Nanobody variants against a bacterial antibiotic biosynthesis monooxygenase

The target is a bacterial antibiotic biosynthesis monooxygenase: MTGAAPARFYLSGRLLCASSDEAEIVARHLTEHICLSRAESGCLSFEVTQEGDPLVWRVEECFTDRAAFELHQTRARASDWGRATSAIARVYESWEAQAEDPGAEISG

The starting binder is a nanobody, numbered sequentially along its chain: QVQLQESGGGLVQAGGSLRLSCAASAADTTFKDMGWYRQAPGKERAAAAAALSGGRTYAADSVKGRFTISRDNAKNTVYLQMNSLKPEDTAVYYCAAEGLDGWYFSYWGQGTQVTVSS

The predicted pose of the binder on its target:
């Protein structure tokens, strides 16, 4: 063993719908997207929650490592979710951190 | 090939202002969203502001009211007007753009240093 355990990959941010039509698209596809994402062997957590503003969705994801996140991105982009929501604005941040190292997170 | 080139960084006193610009040099690429991220010493890179489709803008809570983003689509250029700068704004500022093959920003500039002295 030459180093620390593999760093986990985190993603956090917001999906920012421009209209109720875009929010309806999100609502229509979200359940399947969450289900498929959580079924990936490298997905440790996957949460998408509508905020008080109904056009805004908070996204929080955690994967076993960067490679697992990249597999998720590839599948999700090619899925019905990816195709239906591709035009919706996303403002995300990502980082890697050990499970025991909270200092790698960005605090607001 | 897409290249994003930032300019306008530098050293400024607290309370001062800077204007960042970022020009995209790819001839045939249309960007949906463009924006600015920043990475402060010891921190992860985080979104500062974005110019979104339909003329909408996003600004992180820490910069709302102080930073204003604007975009000139004819020049494929995005600007960040930074006012009332604080030492906490010291960071490398990266221009970012979303192309056709990603769901969020997939093109990045090399960064420009902004240093705000107290």
């Amino acid at each position: 063993m030459t180093g620390a355990a593999p760093a986990r990959f985190y993603l956090s941010g917001r999906l920012l719908c421009a209209s109720s039509d875009e929010a309806e698209i999100v609502a229509r596809h979200l359940t399947e997207h969450i289900c498929l994402s959580r079924a990936e062997s490298g997905c440790l957590s996957f949460e998408v929650t509508q905020e008080g503003d109904p056009l805004v969705w908070r996204v929080e994801e955690c994967f076993t490592d960067r490679a697992a996140f990249e597999l998720h991105q590839t599948r999700a982009r090619a899925s019905d979710w990816g195709r239906a929501t591709s035009a919706i604005a996303r403002v995300y941040e990502s980082w890697e951190a050990q499970a025991e190292d909270p200092g790698a997170e960005i605090s607001g | 090939q897409v290249q994003l080139q930032e300019s306008g960084g530098g050293l400024v006193q607290a309370g001062g202002s800077l204007r960042l610009s970022c020009a995209a040099s790819a001839a045939d690429t249309t960007f949906k969203d463009m924006g600015w991220y920043r990475q402060a010493p010891g921190k992860e890179r985080a979104a500062a502001a974005a110019a979104l489709s339909g003329g909408r803008t996003y600004a992180a809570d820490s910069v709302k009211g102080r930073f204003t983003i604007s975009r000139d689509n004819a020049k494929n250029t995005v600007y960040l007007q930074m006012n009332s700068l604080k030492p906490e704004d010291t960071a490398v500022y990266y221009c970012a753009a979303e192309g056709l093959d990603g769901w969020y920003f997939s093109y990045w500039g090399q960064g420009t240093q902004v240093t705000v002295s107290s």

All structures and outcomes here are computed predictions, not measurements, and real binding may differ.

The first variant combines p.Tyr58Val and p.Glu98Tyr, and is expected to weaken the complex greatly. In the parent sequence, meaning the best design so far, CDR2 residue Tyr58 rests against target Leu16 and Val91, while CDR3 residue Glu98 has no lasting contact. The variant cannot be placed reliably on the target. Valine may be too short to cover that hydrophobic pair, but either replacement could be responsible.

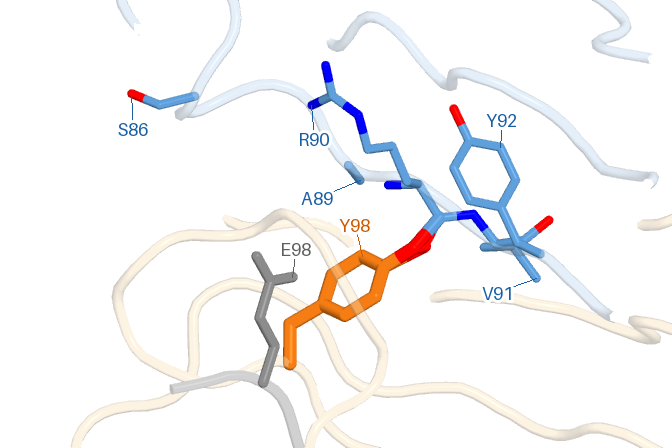
The p.Glu98Tyr site, with the old side chain in gray, the new one in orange, and target residues including Ala89, Arg90 and Val91 in blue. The close-ups each come from a single predicted structure, whose polar contacts are dashed; a bond that most other predictions lack is treated as absent in the text.

When p.Leu52Pro is introduced into the parent sequence, predicted binding is much weaker. Leu52, in CDR2, lies against target Ala89, and with proline no dependable binding arrangement emerges. Proline has less reach and restricts the backbone, so it could cost both the contact and the shape of the loop.

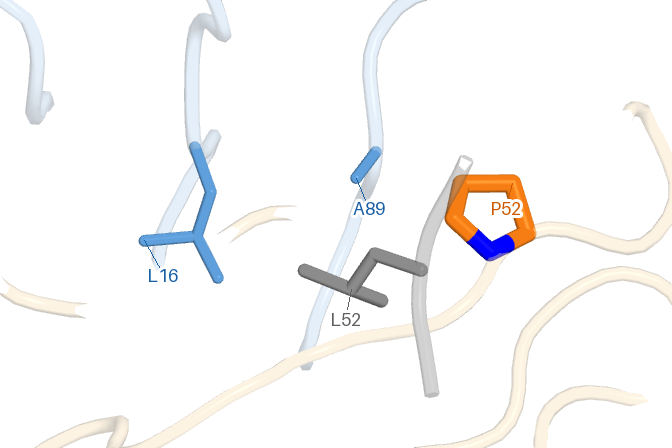
The p.Leu52Pro site beside target Leu16 and Ala89.

Predicted affinity following p.Trp103Thr decreases sharply relative to the parent sequence. In CDR3, Trp103 spreads its indole ring across target Ala76, Arg77, Trp81 and Gly82, all helical residues, and Arg90 on a strand. The threonine variant's position is uncertain, probably because a small polar side chain cannot fill so broad a site.

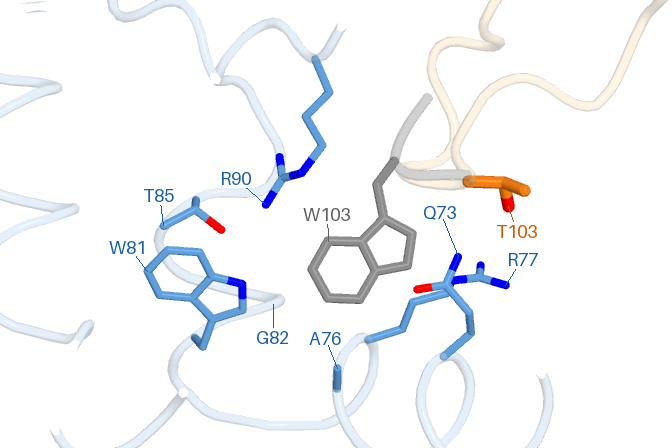
The p.Trp103Thr replacement, overlaid on the parent pose, among target Ala76, Arg77, Trp81, Gly82 and Arg90.

The modelled interface after p.Gly102Lys and p.Tyr104Ala is plausibly far less stable. In the parent CDR3, Gly102 only grazes target Arg77, and Tyr104 leans on target Tyr92. No convincing complex emerges for the variant. Alanine removes an aromatic contact and lysine may bring a positive charge near an arginine, but their effects cannot be separated.

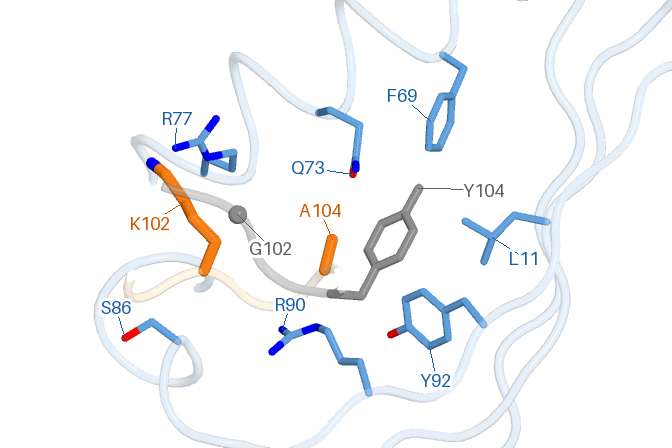
The p.Gly102Lys and p.Tyr104Ala replacements, overlaid on the parent pose, near target Gln73, Arg77 and Tyr92.

The variant with p.Asp33Arg and p.Leu52Ile is set against the parent sequence, and its computed binding is far inferior. Both original residues face target Ala89, which Asp33 of CDR1 brushes and Leu52 of CDR2 contacts more fully. The new contacts cannot be assigned with confidence. A long cation near target Arg90 could be unfavorable, as could the different branching of isoleucine.

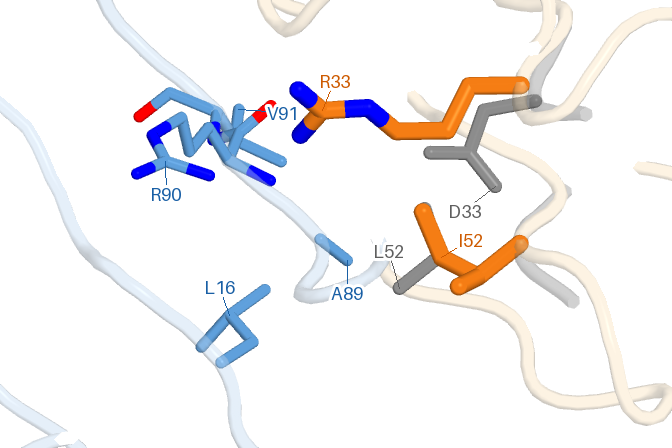
The p.Asp33Arg and p.Leu52Ile replacements, overlaid on the parent pose, with target Leu16, Ala89, Arg90 and Val91.

Note that p.Tyr58Arg is expected to weaken the complex severely. The binder loses the ring that covers target Leu16 and Val91, and its placement becomes unreliable. A flexible, charged side chain is presumably a poor partner for these nonpolar residues, especially with target Arg14 nearby.

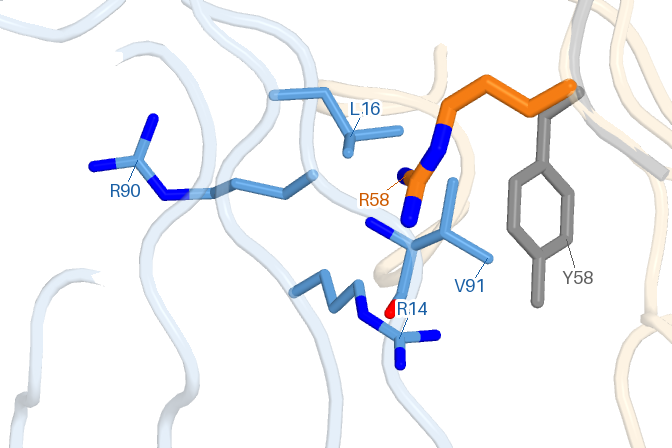
The p.Tyr58Arg replacement, overlaid on the parent pose, with target Arg14, Leu16 and Val91.

When p.Tyr58Thr is introduced into the parent sequence, modelled binding is greatly weakened. The packing on target Leu16 and Val91 gives way to an ill-defined complex. Threonine is neutral, so charge cannot explain every loss at this position; the missing broad aromatic face is the likelier common cause.

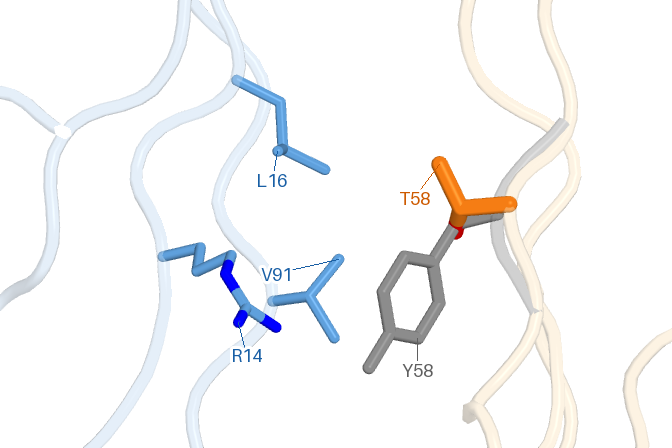
The p.Tyr58Thr replacement, overlaid on the parent pose, with target Arg14, Leu16 and Val91.

Expected affinity following p.Lys32Trp and p.Arg56Tyr falls steeply. In CDR1, Lys32 hydrogen-bonds to the backbone of target Ser86 and touches target Ala87. In CDR2, Arg56 bonds to the backbone of target Leu16 and touches target Ala18. The variant has no trustworthy placement. Long, flexible donors probably reach backbone carbonyls more easily than rigid rings, although neither replacement is tested alone.

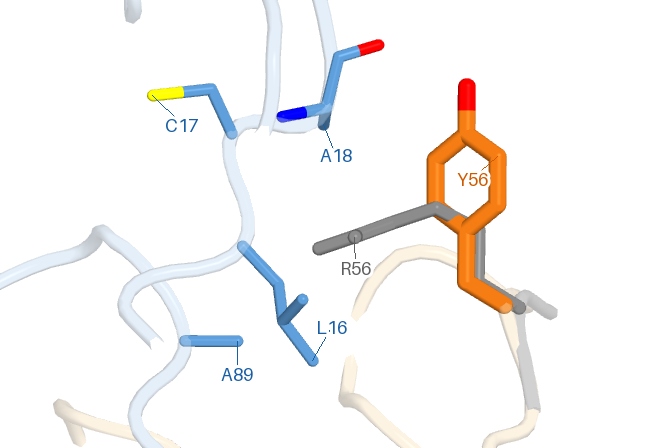
The p.Arg56Tyr replacement, overlaid on the parent pose, with target Leu16, Cys17 and Ala18.

The predicted interface after p.Leu52Phe and p.Trp103Tyr is plausibly less stable. Binder Phe52 keeps the contact with target Ala89 and adds target Leu16 and Val91. Binder Tyr103 occupies most of the tryptophan's site but no longer packs against target Trp81. That loss may outweigh the added packing, or phenylalanine may itself fit poorly.

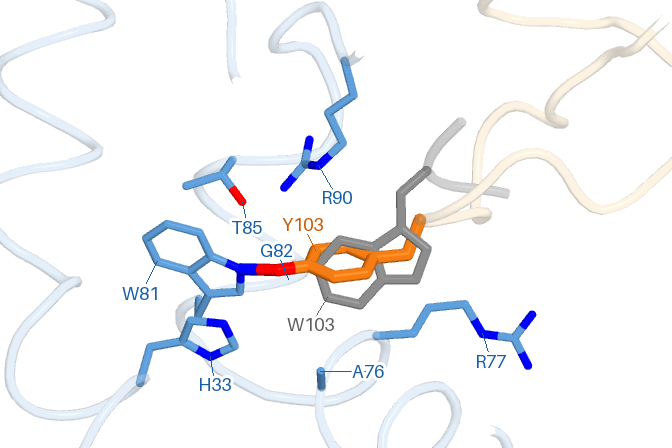
The p.Trp103Tyr site among target Ala76, Arg77, Trp81, Gly82 and Arg90.

Set against the parent sequence, the variant with p.Asp33Ser and p.Tyr104Ser is far inferior in predicted binding. Binder Asp33 has only marginal contact with target Ala89, whereas binder Tyr104 lies against target Tyr92. With the serines, the complex is poorly defined. Loss of the ring is a reasonable suspect, since the Ala104 variant shares it, but both variants carry a second replacement.

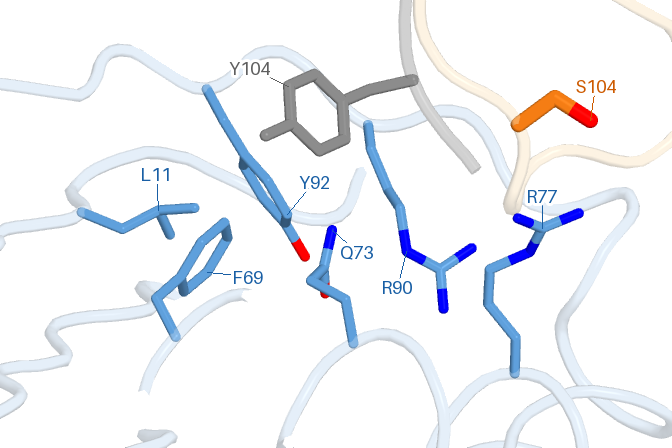
The p.Tyr104Ser replacement, overlaid on the parent pose, near target Leu11, Phe69, Gln73 and Tyr92.

Note that p.Asp33Ala is expected to strengthen the complex. Alanine, like aspartate, merely brushes target Ala89, and the changes appear elsewhere. Binder Lys32 gains packing on target Ala89, binder Leu52 shifts from that residue to target Ala18, and binder Arg56 moves its hydrogen bond from the backbone of target Leu16 to that of Cys17. Removing a carboxylate with no partner on the target may let these loops settle better. This variant becomes the parent sequence.

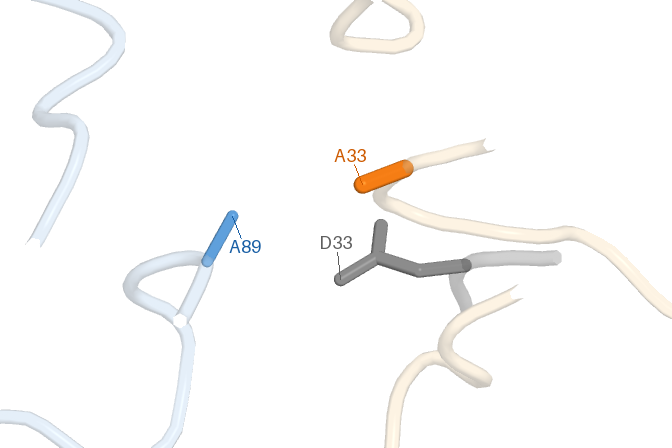
The p.Asp33Ala site beside target Ala89.

When p.Tyr104Phe and p.Ser106Gly are introduced into this parent sequence, predicted binding is much weaker. Binder Tyr104 now only skims target Gln73 and Arg77, and Phe104 skims Gln73 alone. Position 106 of CDR3 has no steady contact before or after, and binder Asp101 even gains a salt bridge with target Arg77. The contacts do not explain so large a loss, though glycine might loosen the loop.

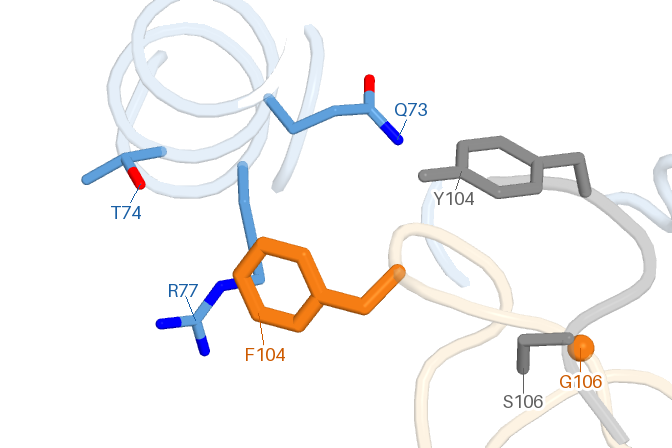
The p.Tyr104Phe and p.Ser106Gly sites, with the parent overlaid on the new pose, near target Gln73, Thr74 and Arg77.

Computed affinity following p.Lys32Gln drops far below that of the parent sequence. Binder Lys32 bonds to the backbone of target Ser86 and runs along Ala87 and Ala89 in the same target loop. With glutamine, no reliable arrangement is found. Glutamine can also donate hydrogen bonds, so lysine's reach or charge seems to matter.

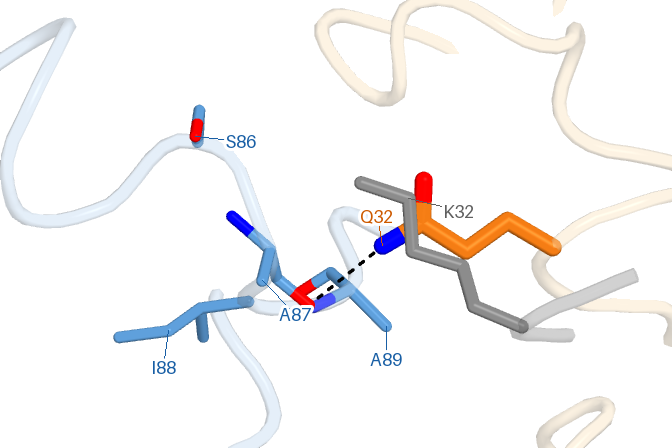
The p.Lys32Gln site beside target Ser86, Ala87, Ile88 and Ala89.

The modelled interface after p.Phe105Leu is plausibly much less stable. Phe105, in CDR3, sits against the target strand at Arg90 and Val91, while the leucine variant cannot be positioned with confidence. Hydrophobicity alone appears insufficient, and the size or flatness of the ring may be needed.

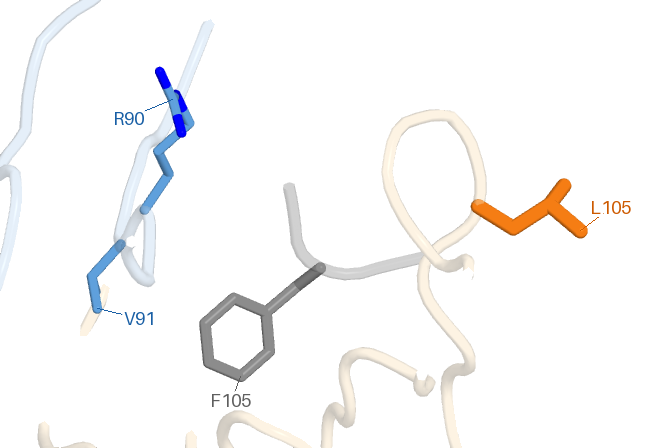
The p.Phe105Leu replacement, overlaid on the parent pose, with target Arg90 and Val91.

The p.Gly102Leu variant is compared with the parent sequence, and its expected binding is far inferior. Binder Gly102 makes only a glancing contact, now with target Ser86, yet leucine leaves the binding arrangement unresolved. Lost contact hardly accounts for this. A bulky side chain may crowd the target loop or distort CDR3 beside binder Trp103.

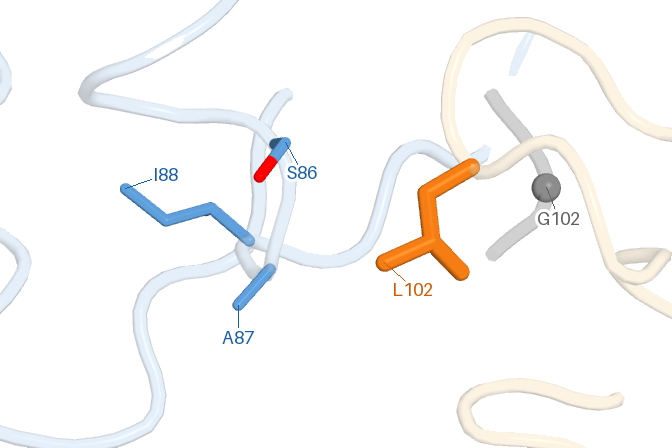
The p.Gly102Leu site near target Ser86, Ala87 and Ile88.

Note that p.Tyr58Trp together with p.Gly102Ser is expected to strengthen the complex. In the current parent, Tyr58 covers target Arg14, Leu16 and Val91 and hydrogen-bonds to that arginine. Tryptophan keeps the packing partners without the bond. Binder Ser102 makes no persistent contact, and binder Lys32 loses its packing on target Ala89. The larger ring may cover the patch better, but an effect of serine on loop shape cannot be excluded. Both replacements join the parent sequence.

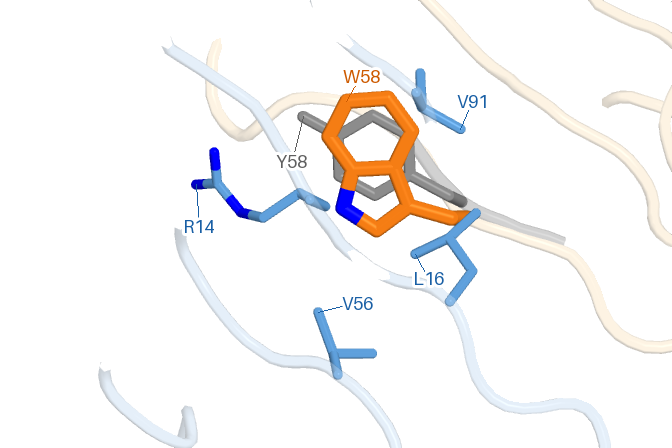
The p.Tyr58Trp site with target Arg14, Leu16, Val56 and Val91.

When p.Glu98Gln and p.Tyr104Phe are introduced into the parent sequence, predicted binding is improved. By this stage binder Glu98 contacts target Ala89 and Arg90 and bonds to the latter's backbone; glutamine keeps only the hydrogen bond. Binder Tyr104 bonds to target Gln73 and packs against it and target Arg90 and Tyr92. Phenylalanine gives up that bond and the Arg90 contact but reaches target Leu11 and Phe69.

A ring without a hydroxyl plausibly suits these nonpolar residues, and an amide, unlike a carboxylate, can donate a hydrogen bond to backbone. However, Phe104 fares badly alongside Gly106 in an earlier parent, so any benefit appears to depend on context. Both replacements are carried forward.

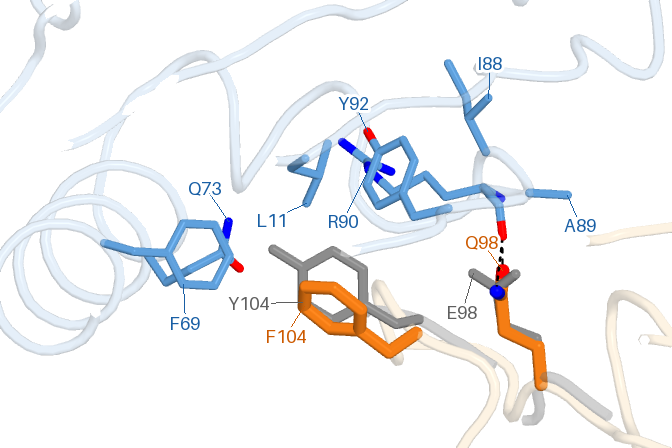
The p.Glu98Gln and p.Tyr104Phe sites with target Leu11, Phe69, Gln73, Arg90 and Tyr92.

Predicted affinity following p.Leu52Phe and p.Gln98Glu decreases greatly. Binder Leu52 lies on target Leu16 and Ala18, and phenylalanine trades the latter for target Ala89. The restored Glu98 scarcely reaches target Arg90 and lacks glutamine's backbone hydrogen bond. Binder Lys32 also loses contact with target Ala89, though it is no longer close to the like charge of Arg90. The missing bond, the bulkier ring, or both may be responsible.

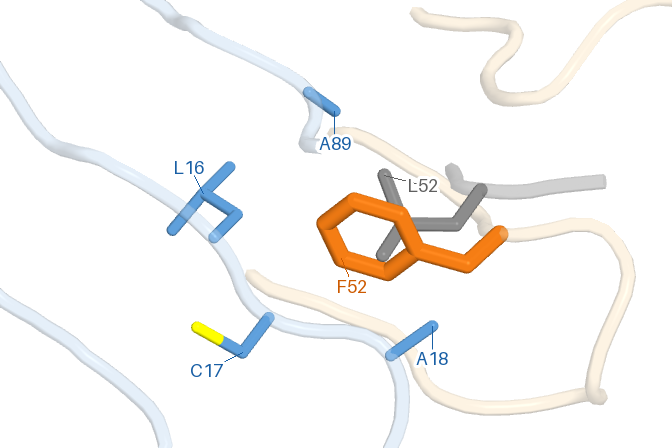
The p.Leu52Phe site with target Leu16, Cys17, Ala18 and Ala89.

The computed interface after p.Phe105Tyr is plausibly less stable. Either ring at this CDR3 position rests on target Val91, so the contacts offer no explanation. One possibility is that the hydroxyl is partly buried without a hydrogen-bond partner.

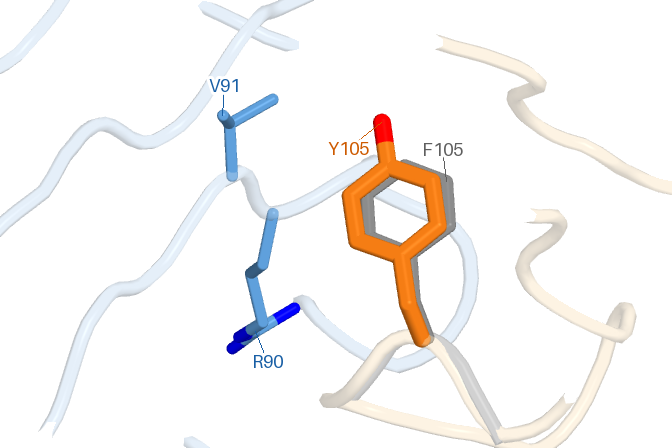
The p.Phe105Tyr site beside target Arg90 and Val91.

The best design overall carries p.Asp33Ala, p.Tyr58Trp, p.Glu98Gln, p.Gly102Ser and p.Tyr104Phe. It is predicted to bind far better than the starting nanobody, and its interface is modelled with confidence.

Its sequence is: QVQLQESGGGLVQAGGSLRLSCAASAADTTFKAMGWYRQAPGKERAAAAAALSGGRTWAADSVKGRFTISRDNAKNTVYLQMNSLKPEDTAVYYCAAQGLDSWFFSYWGQGTQVTVSS

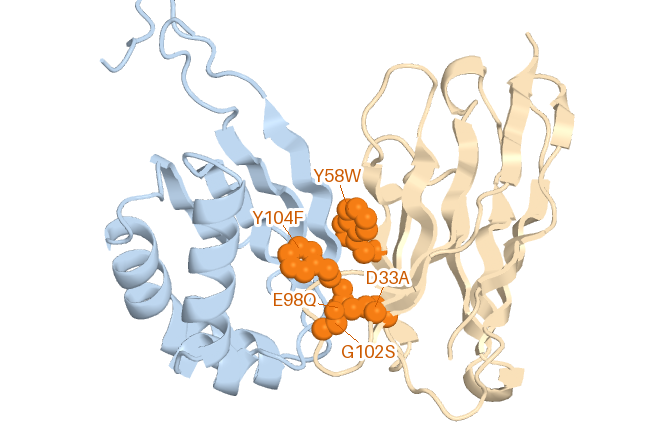
The whole final complex, with the target in pale blue, the binder in pale orange, and side chains that differ from the start as orange spheres.

Against this target, the predictions favor an interface built on aromatic side chains. Binder position 103 is best served by tryptophan, which spans the target site around Ala76, Arg77 and Trp81. Binder position 58 favors a broad ring, tyrosine or tryptophan, over target Arg14, Leu16 and Val91. At binder position 105, against target Val91, phenylalanine is preferred to both leucine and tyrosine. Binder position 104 also appears to want a ring, with phenylalanine reaching target Leu11 and Phe69 when accompanied by binder Gln98.

Around these rings, the predictions favor hydrogen bonds to the target backbone: from binder Lys32 to Ser86 and Ile88, from binder Gln98 to Arg90, and from binder Arg56 to Cys17. That last binder residue also forms a salt bridge with target Asp53. Framework residues Tyr37 and Ala47 add hydrogen bonds to target Tyr92 and Glu93, although no variant tests them. The favored supporting residues in the binder are alanine at 33, leucine at 52, and glycine or serine at 102.

The predictions argue against shrinking the binder's aromatic residues, putting a positive charge at 58, shortening Lys32, or adding bulk at 102. Every variant that replaces Leu52 also fares worse, as does the one with glycine at 106, although among these only proline at 52 is tested alone.